# Design review of a nanobody against a Flavobacteriaceae toxin

Target toxin, possibly a single domain of it: MISGYTLSQEADDEIEDIFEYGEHKFGTSKAIEYLIGMNNHFEAIAKNPDIGKERKEIKDGLFSFPYVSHIIFYRKMDGYVRIIRVLYGGRDLIKFLF

Starting nanobody (VHH): EVQLVESGGGVVQPGGSLRLSCAASGFTISDYYMYWYRQAAGIERELIASILTSGKTYYVDSVKGRFTISRDNSENTMYLQMNSLRAEDTGLYYCARREPIRIGNLNPFDYWGQGTLVTVSS

Backbone model:
Amino acid sequence: MISGYTLSQEADDEIEDIFEYGEHKFGTSKAIEYLIGMNNHFEAIAKNPDIGKERKEIKDGLFSFPYVSHIIFYRKMDGYVRIIRVLYGGRDLIKFLF
Amino acid sequence: EVQLVESGGGVVQPGGSLRLSCAASGFTISDYYMYWYRQAAGIERELIASILTSGKTYYVDSVKGRFTISRDNSENTMYLQMNSLRAEDTGLYYCARREPIRIGNLNPFDYWGQGTLVTVSS
Repeated sequence: MISGYTLSQEADDEIEDIFEYGEHKFGTSKAIEYLIGMNNHFEAIAKNPDIGKERKEIKDGLFSFPYVSHIIFYRKMDGYVRIIRVLYGGRDLIKFLF
Repeated sequence: EVQLVESGGGVVQPGGSLRLSCAASGFTISDYYMYWYRQAAGIERELIASILTSGKTYYVDSVKGRFTISRDNSENTMYLQMNSLRAEDTGLYYCARREPIRIGNLNPFDYWGQGTLVTVSS
């Protein structure tokens, strides 16, 4: 299936780290479930990019949508969305985005 | 043909050290995720450490600070340095490879070695 989203290199690296952390902390089955749910969220955002919160205080055109313990940051593109970051939601996000 | 051959297991006293090797052939180890697992009698295999293509390493809490995973790409060999060994570390240690994970394909094929036995006598 062709999805209506793309991943930045940073997001791809973050997803990899999330998976291996989860595998070692919670086991392979739970790490897989977490990433399946994350992909489902990416697809839902691509189908309706307006479901996220606009984050002008961080950067013009940046949107966010929560997924469990993480926050998905994305931009609306022409006909698709680009996933920019997937960051742990308990952090000072301005500090890590700059 | 893909092969993984573990070696370096043996009998050791509590508090001792061992270094395990996983010699790989038929592929380049730096192109894959590489793992160490162990299996005590009557228990499922347990993931203990991994090293990704980037060289990033991950450990389960029970071995953090005691075990170090590494690889030597010129020898196509992965290692597990095990220090401060405990009785609960006794088991059969396997190395494994996995294709890098993609968000759209989370069930890549694995290859496994035959294992090397580590016995920590208490």

The site was mainly helical. On its polar side, target Glu16 hydrogen-bonded to binder Tyr33, and target Glu20 to binder Tyr35 and Ser50. Target Asp17, Glu23 and Lys25 formed salt bridges with binder Lys56, Arg98 and Asp61, respectively. The binder's CDR3 covered a hydrophobic patch of target Phe19, Ile32, Leu35 and Ile36.

All structures and outcomes were computed, and none was measured experimentally. Numbering is sequential along each chain. Each variant was compared with its parent, the best design at that point.

1. Carrying Tyr58 to Phe in CDR2, the binder was predicted to bind better than the starting design. The ring still lay against target Glu20, Tyr21 and His24, but the hydrogen bond to target Asp17 went with the hydroxyl. Binder Ile103 gained contact with target Ile36. The hydroxyl appeared dispensable, and Phe58 was carried forward.

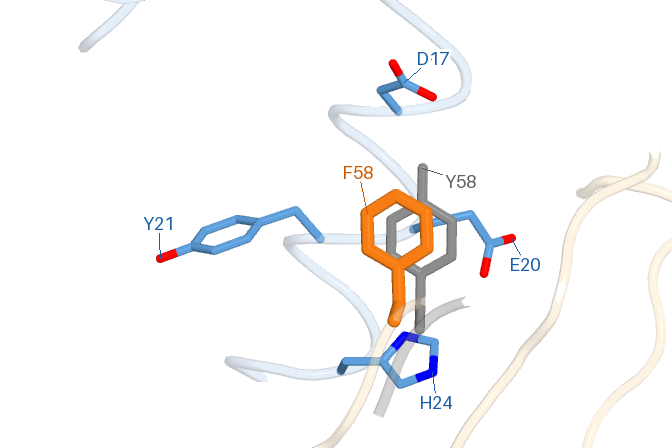
Tyr58 to Phe beside target Asp17, Glu20, Tyr21 and His24, with the old side chain gray, the new one orange and target residues blue. In every panel, a dashed line is a polar contact in that particular model; the description keeps to bonds found in a majority of the models.

2. For predicted binding, Leu106 to Ile in CDR3 was detrimental. Leucine had rested on target Ile36, whereas isoleucine met target Ile32 and Leu35. Binder Ile103 also lost target Ile36, while binder Tyr33 gained packing against target Glu16. Branching nearer the backbone may have fitted this version of the loop less well, and the parent was kept.

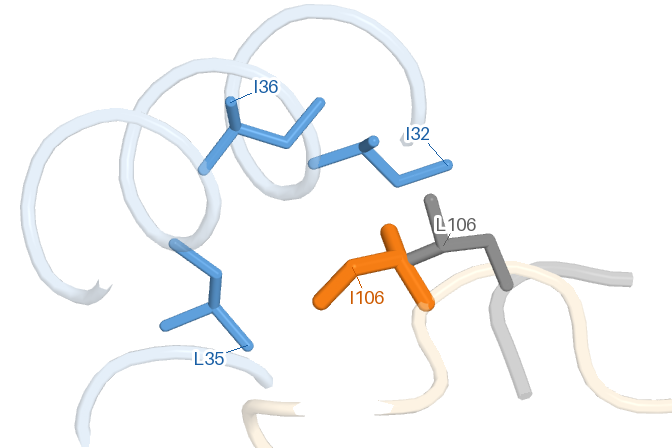
Leu106 to Ile, with target Ile32, Leu35 and Ile36.

3. The prediction for Ile101 to Phe in CDR3 was a large loss of binding. Both side chains touched target Phe19 and Ile32, although binder Ile103 lost target Ile36. The bulkier ring had gained no new partner, but the contacts did not explain so large a drop. Ile101 stayed.

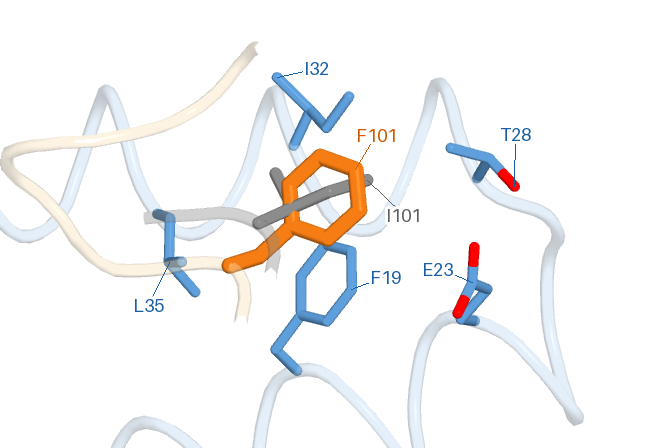
Ile101 to Phe, with target Phe19, Glu23, Thr28, Ile32 and Leu35.

4. The Tyr33 to Met variant, in CDR1, was modelled as binding far less strongly than the parent. Tyrosine had hydrogen-bonded to target Glu16, and the variant could not be placed reliably on the target. Methionine has no side-chain donor for a carboxylate, which may have been the cause. It was dropped.

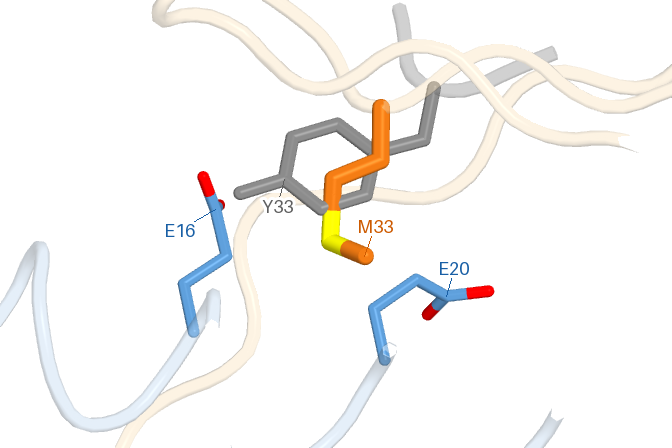
Tyr33 to Met, with target Glu16 and Glu20.

5. In the Tyr33 to Asn variant, the predicted interaction was strengthened. Asparagine kept the hydrogen bond to target Glu16, and binder Leu52 now packed against that glutamate too. A smaller donor plausibly satisfied the acid while leaving room for its neighbor. This variant, with Asn33 and Phe58, became the parent.

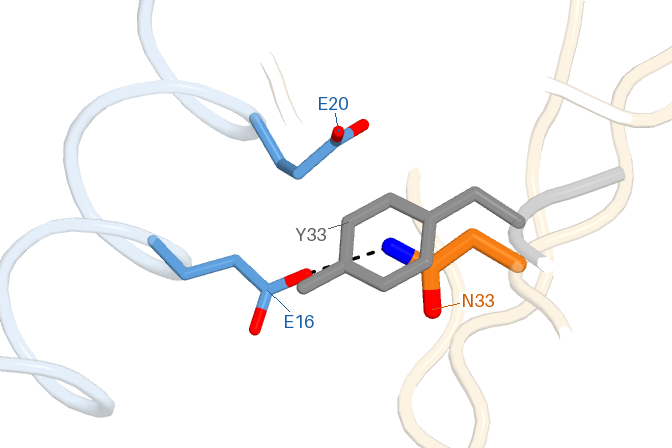
Tyr33 to Asn, with target Glu16 and Glu20.

6. Applied together in CDR3, Gly104 to Arg and Leu106 to Ile were predicted to be highly detrimental. Where glycine had made no lasting contact, arginine hydrogen-bonded to target Ser3 and Tyr5 and lay against the latter. Ile106 packed against target Ile32, Leu35 and Ile36, which leucine had only grazed. Binder Ile103 exchanged target Ile36 for Met38 and Phe42. The added contacts did not account for the loss, and neither mutation was kept.

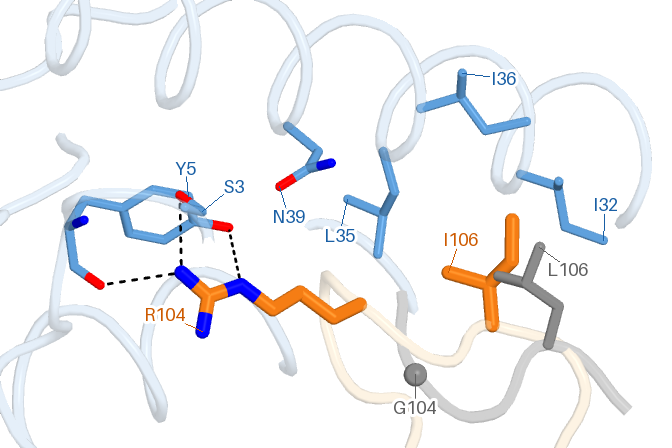
Gly104 to Arg and Leu106 to Ile, with target Ser3, Tyr5, Ile32, Leu35, Ile36 and Asn39.

7. Carrying Leu106 to Ile alone, now alongside Asn33, the binder was predicted to bind worse than the parent. Leucine's light touch on target Ile32, Leu35 and Ile36 became firm contact with Ile32 only, and binder Ile103 lost target Ile36. That narrower coverage may have been a poor trade. The parent stood.

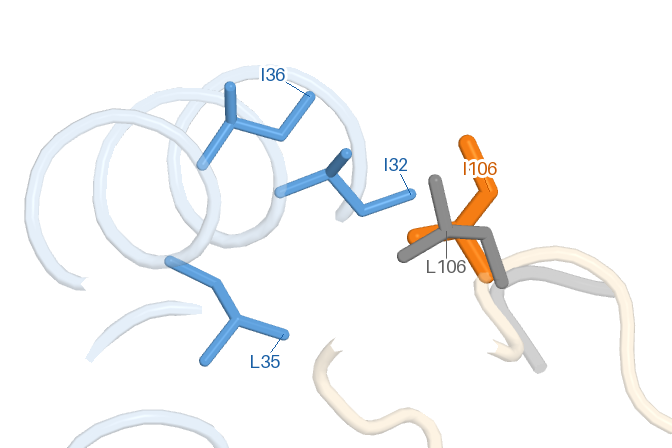
Leu106 to Ile beside target Ile32, Leu35 and Ile36.

8. As far as modelled binding went, Pro100 to Ala in CDR3 was detrimental. Proline had packed against target Glu16, which alanine scarcely reached. The ring probably supplied both contact surface and backbone restraint, and Pro100 was retained.

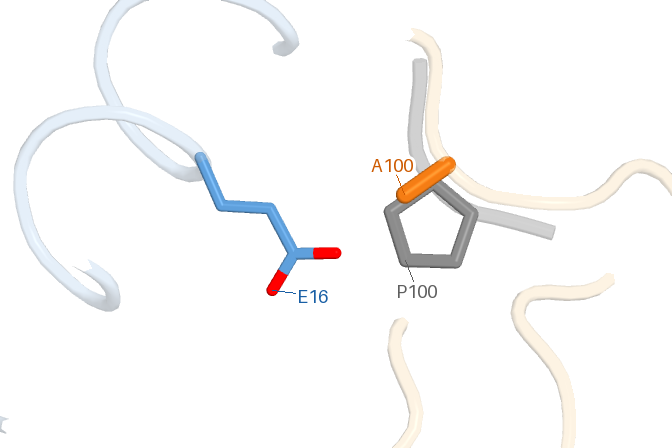
Pro100 to Ala, with target Glu16.

9. The binding prediction for the reversion Phe58 to Tyr was essentially no change. The hydrogen bond to target Asp17 returned, and packing against target Glu20, Tyr21 and His24 persisted. Phenylalanine's earlier advantage did not show in this background, suggesting that the shared ring mattered most. The parent kept Phe58.

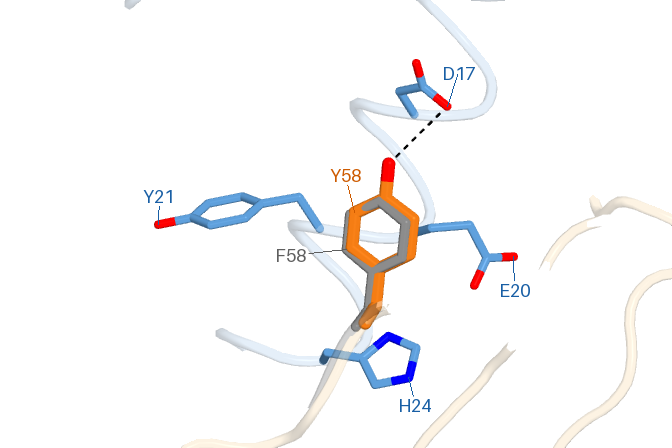
Phe58 to Tyr, with target Asp17, Glu20, Tyr21 and His24.

10. Assessed alone, Gly104 to Arg gave a variant expected to bind less strongly than the parent. Unlike glycine, arginine packed against target Tyr5 and hydrogen-bonded to its side chain and backbone. Binder Ile103 again traded target Ile36 for Met38 and Phe42, and binder Leu106 settled against target Leu35. However, binder Arg102 lost its salt bridge to target Asp12. That loss, or the loss of glycine's backbone freedom, may have outweighed the gains. Gly104 stayed.

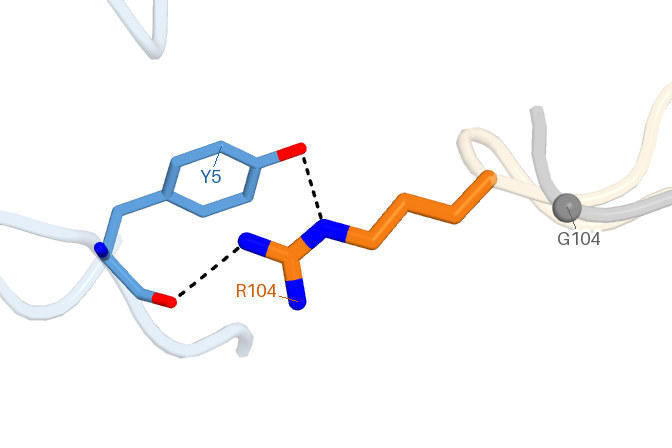
Gly104 to Arg, with target Tyr5.

11. In the Phe58 to Leu variant, the computed interaction was weakened. Leucine reached target Glu20 and His24 but not Tyr21. Binder Ser50 lost its hydrogen bond to target Glu20, and binder Leu52 and Lys56 lost packing against target Glu16 and Asp17, respectively. New CDR3 contacts with target Ile36 and Phe42 did not compensate. An aromatic ring seemed to help seat CDR2, and Phe58 remained.

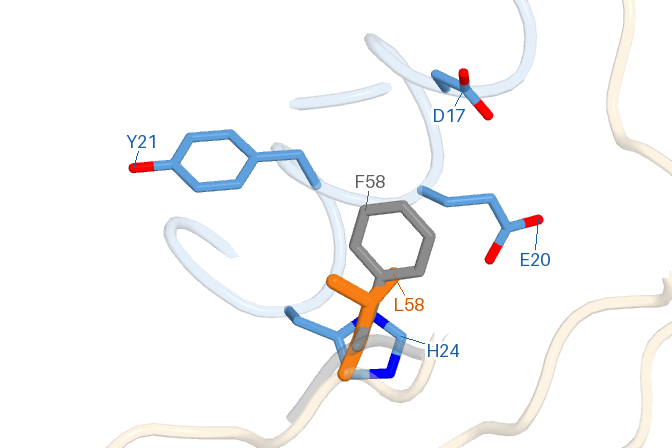
Phe58 to Leu, with target Asp17, Glu20, Tyr21 and His24.

12. Applied together, Phe58 to Tyr and Ile101 to Phe were predicted to be about neutral for binding. Tyr58 kept the ring's contacts, and Phe101 added target Thr28 and Ile32 to isoleucine's contact with target Phe19. Binder Ile103 exchanged target Ile36 for Phe42, while binder Leu106 took up target Ile36. The contrast with variant 3 suggested that tolerance of Phe101 depended on the rest of the binder, which differed at positions 33 and 58. The pair was not adopted.

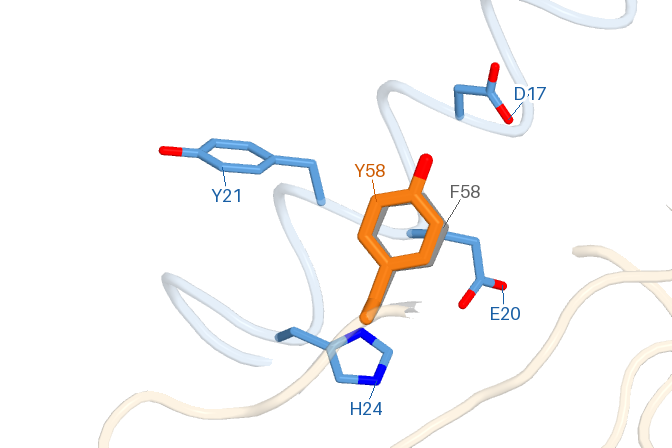
Phe58 to Tyr beside target Asp17, Glu20, Tyr21 and His24.

13. Carrying Leu52 to Lys and Phe58 to Ser in CDR2, the binder was predicted to bind far worse than the parent. No dependable bound arrangement emerged. The original side chains had together covered target Glu16, Glu20, Tyr21 and His24, so lost nonpolar packing was a likely cause, despite the positive charge added near acids. Neither mutation could be blamed individually, and both were dropped.

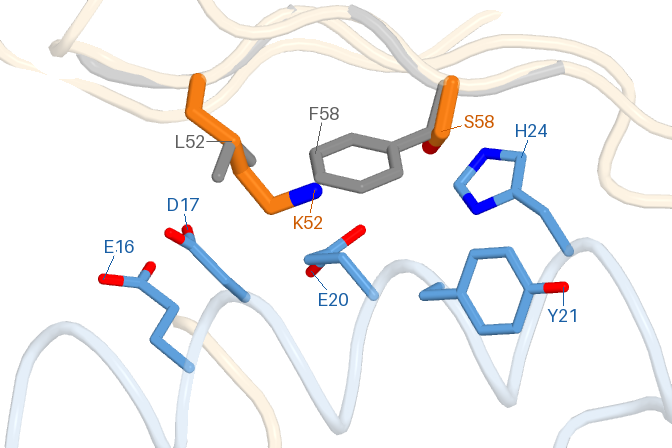
Leu52 to Lys and Phe58 to Ser laid onto the parent's pose, with target Glu16, Asp17, Glu20, Tyr21 and His24.

14. For predicted binding, Tyr59 to Gln in CDR2 with Ile101 to His in CDR3 was strongly detrimental. Binder position 59 still only brushed target His24, and His101 kept contact with target Phe19. Binder Arg98 lost a salt bridge to target Glu20. Binder Ile103 left target Leu35 and Ile36 for Phe42, while binder Leu106 gained target Ile36. Polar histidine may have suited the hydrophobic patch poorly, but neither mutation was tested alone. The parent stood.

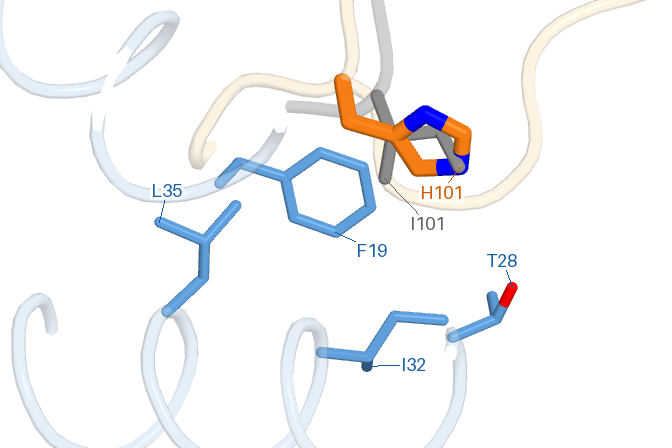
Ile101 to His, with target Phe19, Thr28, Ile32 and Leu35.

15. The prediction for Ile103 to Val in CDR3 was no appreciable change in binding. The shorter side chain kept target Leu35 and Asn39 and gave up Ile36. That contact therefore seemed dispensable, and its loss alone was unlikely to explain the earlier setbacks. Ile103 was retained.

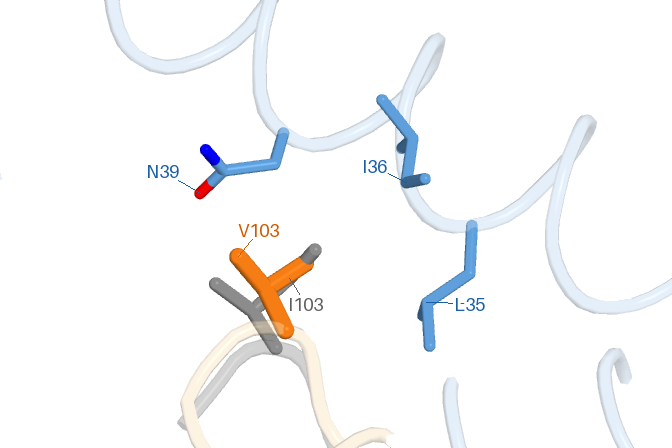
Ile103 to Val, with target Leu35, Ile36 and Asn39.

16. The variant combining Pro100 to Ala and Leu106 to Ile was modelled as binding less strongly than the parent. Ala100 gave up most of proline's contact with target Glu16, Ile106 firmed up against target Ile32, and binder Ile103 swapped target Ile36 for Phe42. Each mutation had been unfavorable alone, and neither appeared to rescue the other. The pair was set aside.

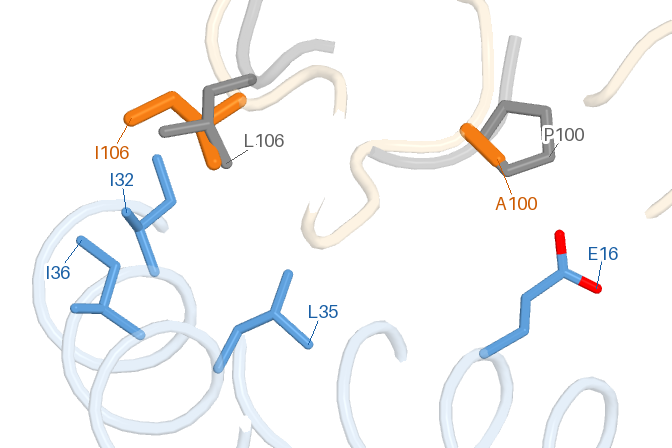
Pro100 to Ala and Leu106 to Ile, with target Glu16, Ile32, Leu35 and Ile36.

17. In the variant with Leu106 to Ile and Phe109 to Pro, both in CDR3, the predicted interaction was strengthened. Neither residue at binder position 109 touched the target consistently, but Ile106 replaced leucine's glancing contacts with packing against target Phe19, Ile32 and Leu35. Binder Ile101 gained packing and a backbone hydrogen bond with target Glu16. Binder Arg102 traded its salt bridge with target Asp12 for packing, binder Arg98 lost its bridge to target Glu20, and binder Ile103 left target Ile36. Since Ile106 alone had been unfavorable, proline may have reshaped the loop to advantage, though it was never tested by itself. Both mutations were kept.

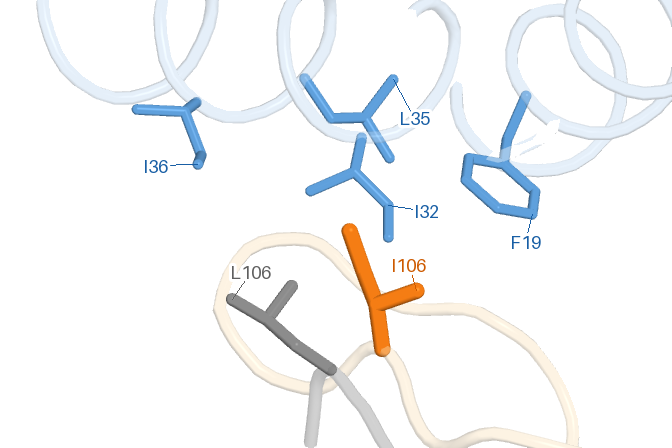
Leu106 to Ile, with target Phe19, Ile32, Leu35 and Ile36.

The best design overall was variant 17, predicted to bind far better than the start, with a confidently modelled interface. It carried Tyr33 to Asn, Tyr58 to Phe, Leu106 to Ile and Phe109 to Pro.

Final sequence: EVQLVESGGGVVQPGGSLRLSCAASGFTISDYNMYWYRQAAGIERELIASILTSGKTFYVDSVKGRFTISRDNSENTMYLQMNSLRAEDTGLYYCARREPIRIGNINPPDYWGQGTLVTVSS

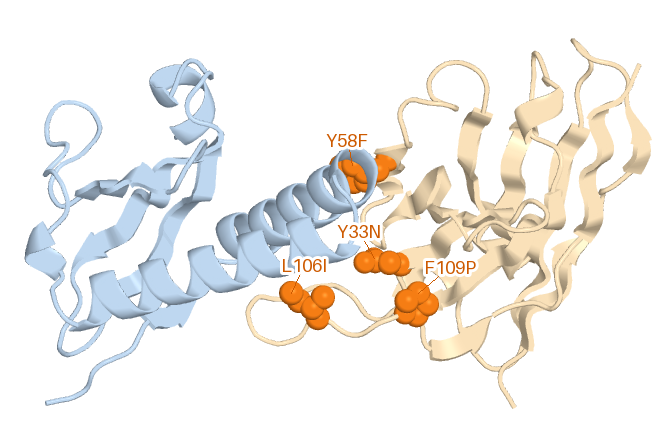
The whole final complex, with the target pale blue, the binder pale orange and side chains that differ from the start as orange spheres.

On the polar side of this target, the predictions favored a hydrogen-bond donor at binder position 33 facing target Glu16, preferably asparagine, and an aromatic ring at binder position 58 against target Glu20, Tyr21 and His24. Binder Tyr35, Ser50 and Leu52 surrounded target Glu20, while binder Lys56, Asp61, Arg98 and Arg102 supplied complementary charges, though none of these was varied alone.

On the hydrophobic patch, the predictions favored branched aliphatic binder residues: Ile101, Ile or Val at 103, and Ile106 only when accompanied by Pro109, in a loop retaining Pro100 and Gly104. They argued against binder Met33, Leu58, Ala100 and Arg104, and against pairing Lys52 with Ser58 or Gln59 with His101. Phe101 was tolerated in just one of two backgrounds, and extra contacts with target Tyr5 brought no predicted gain.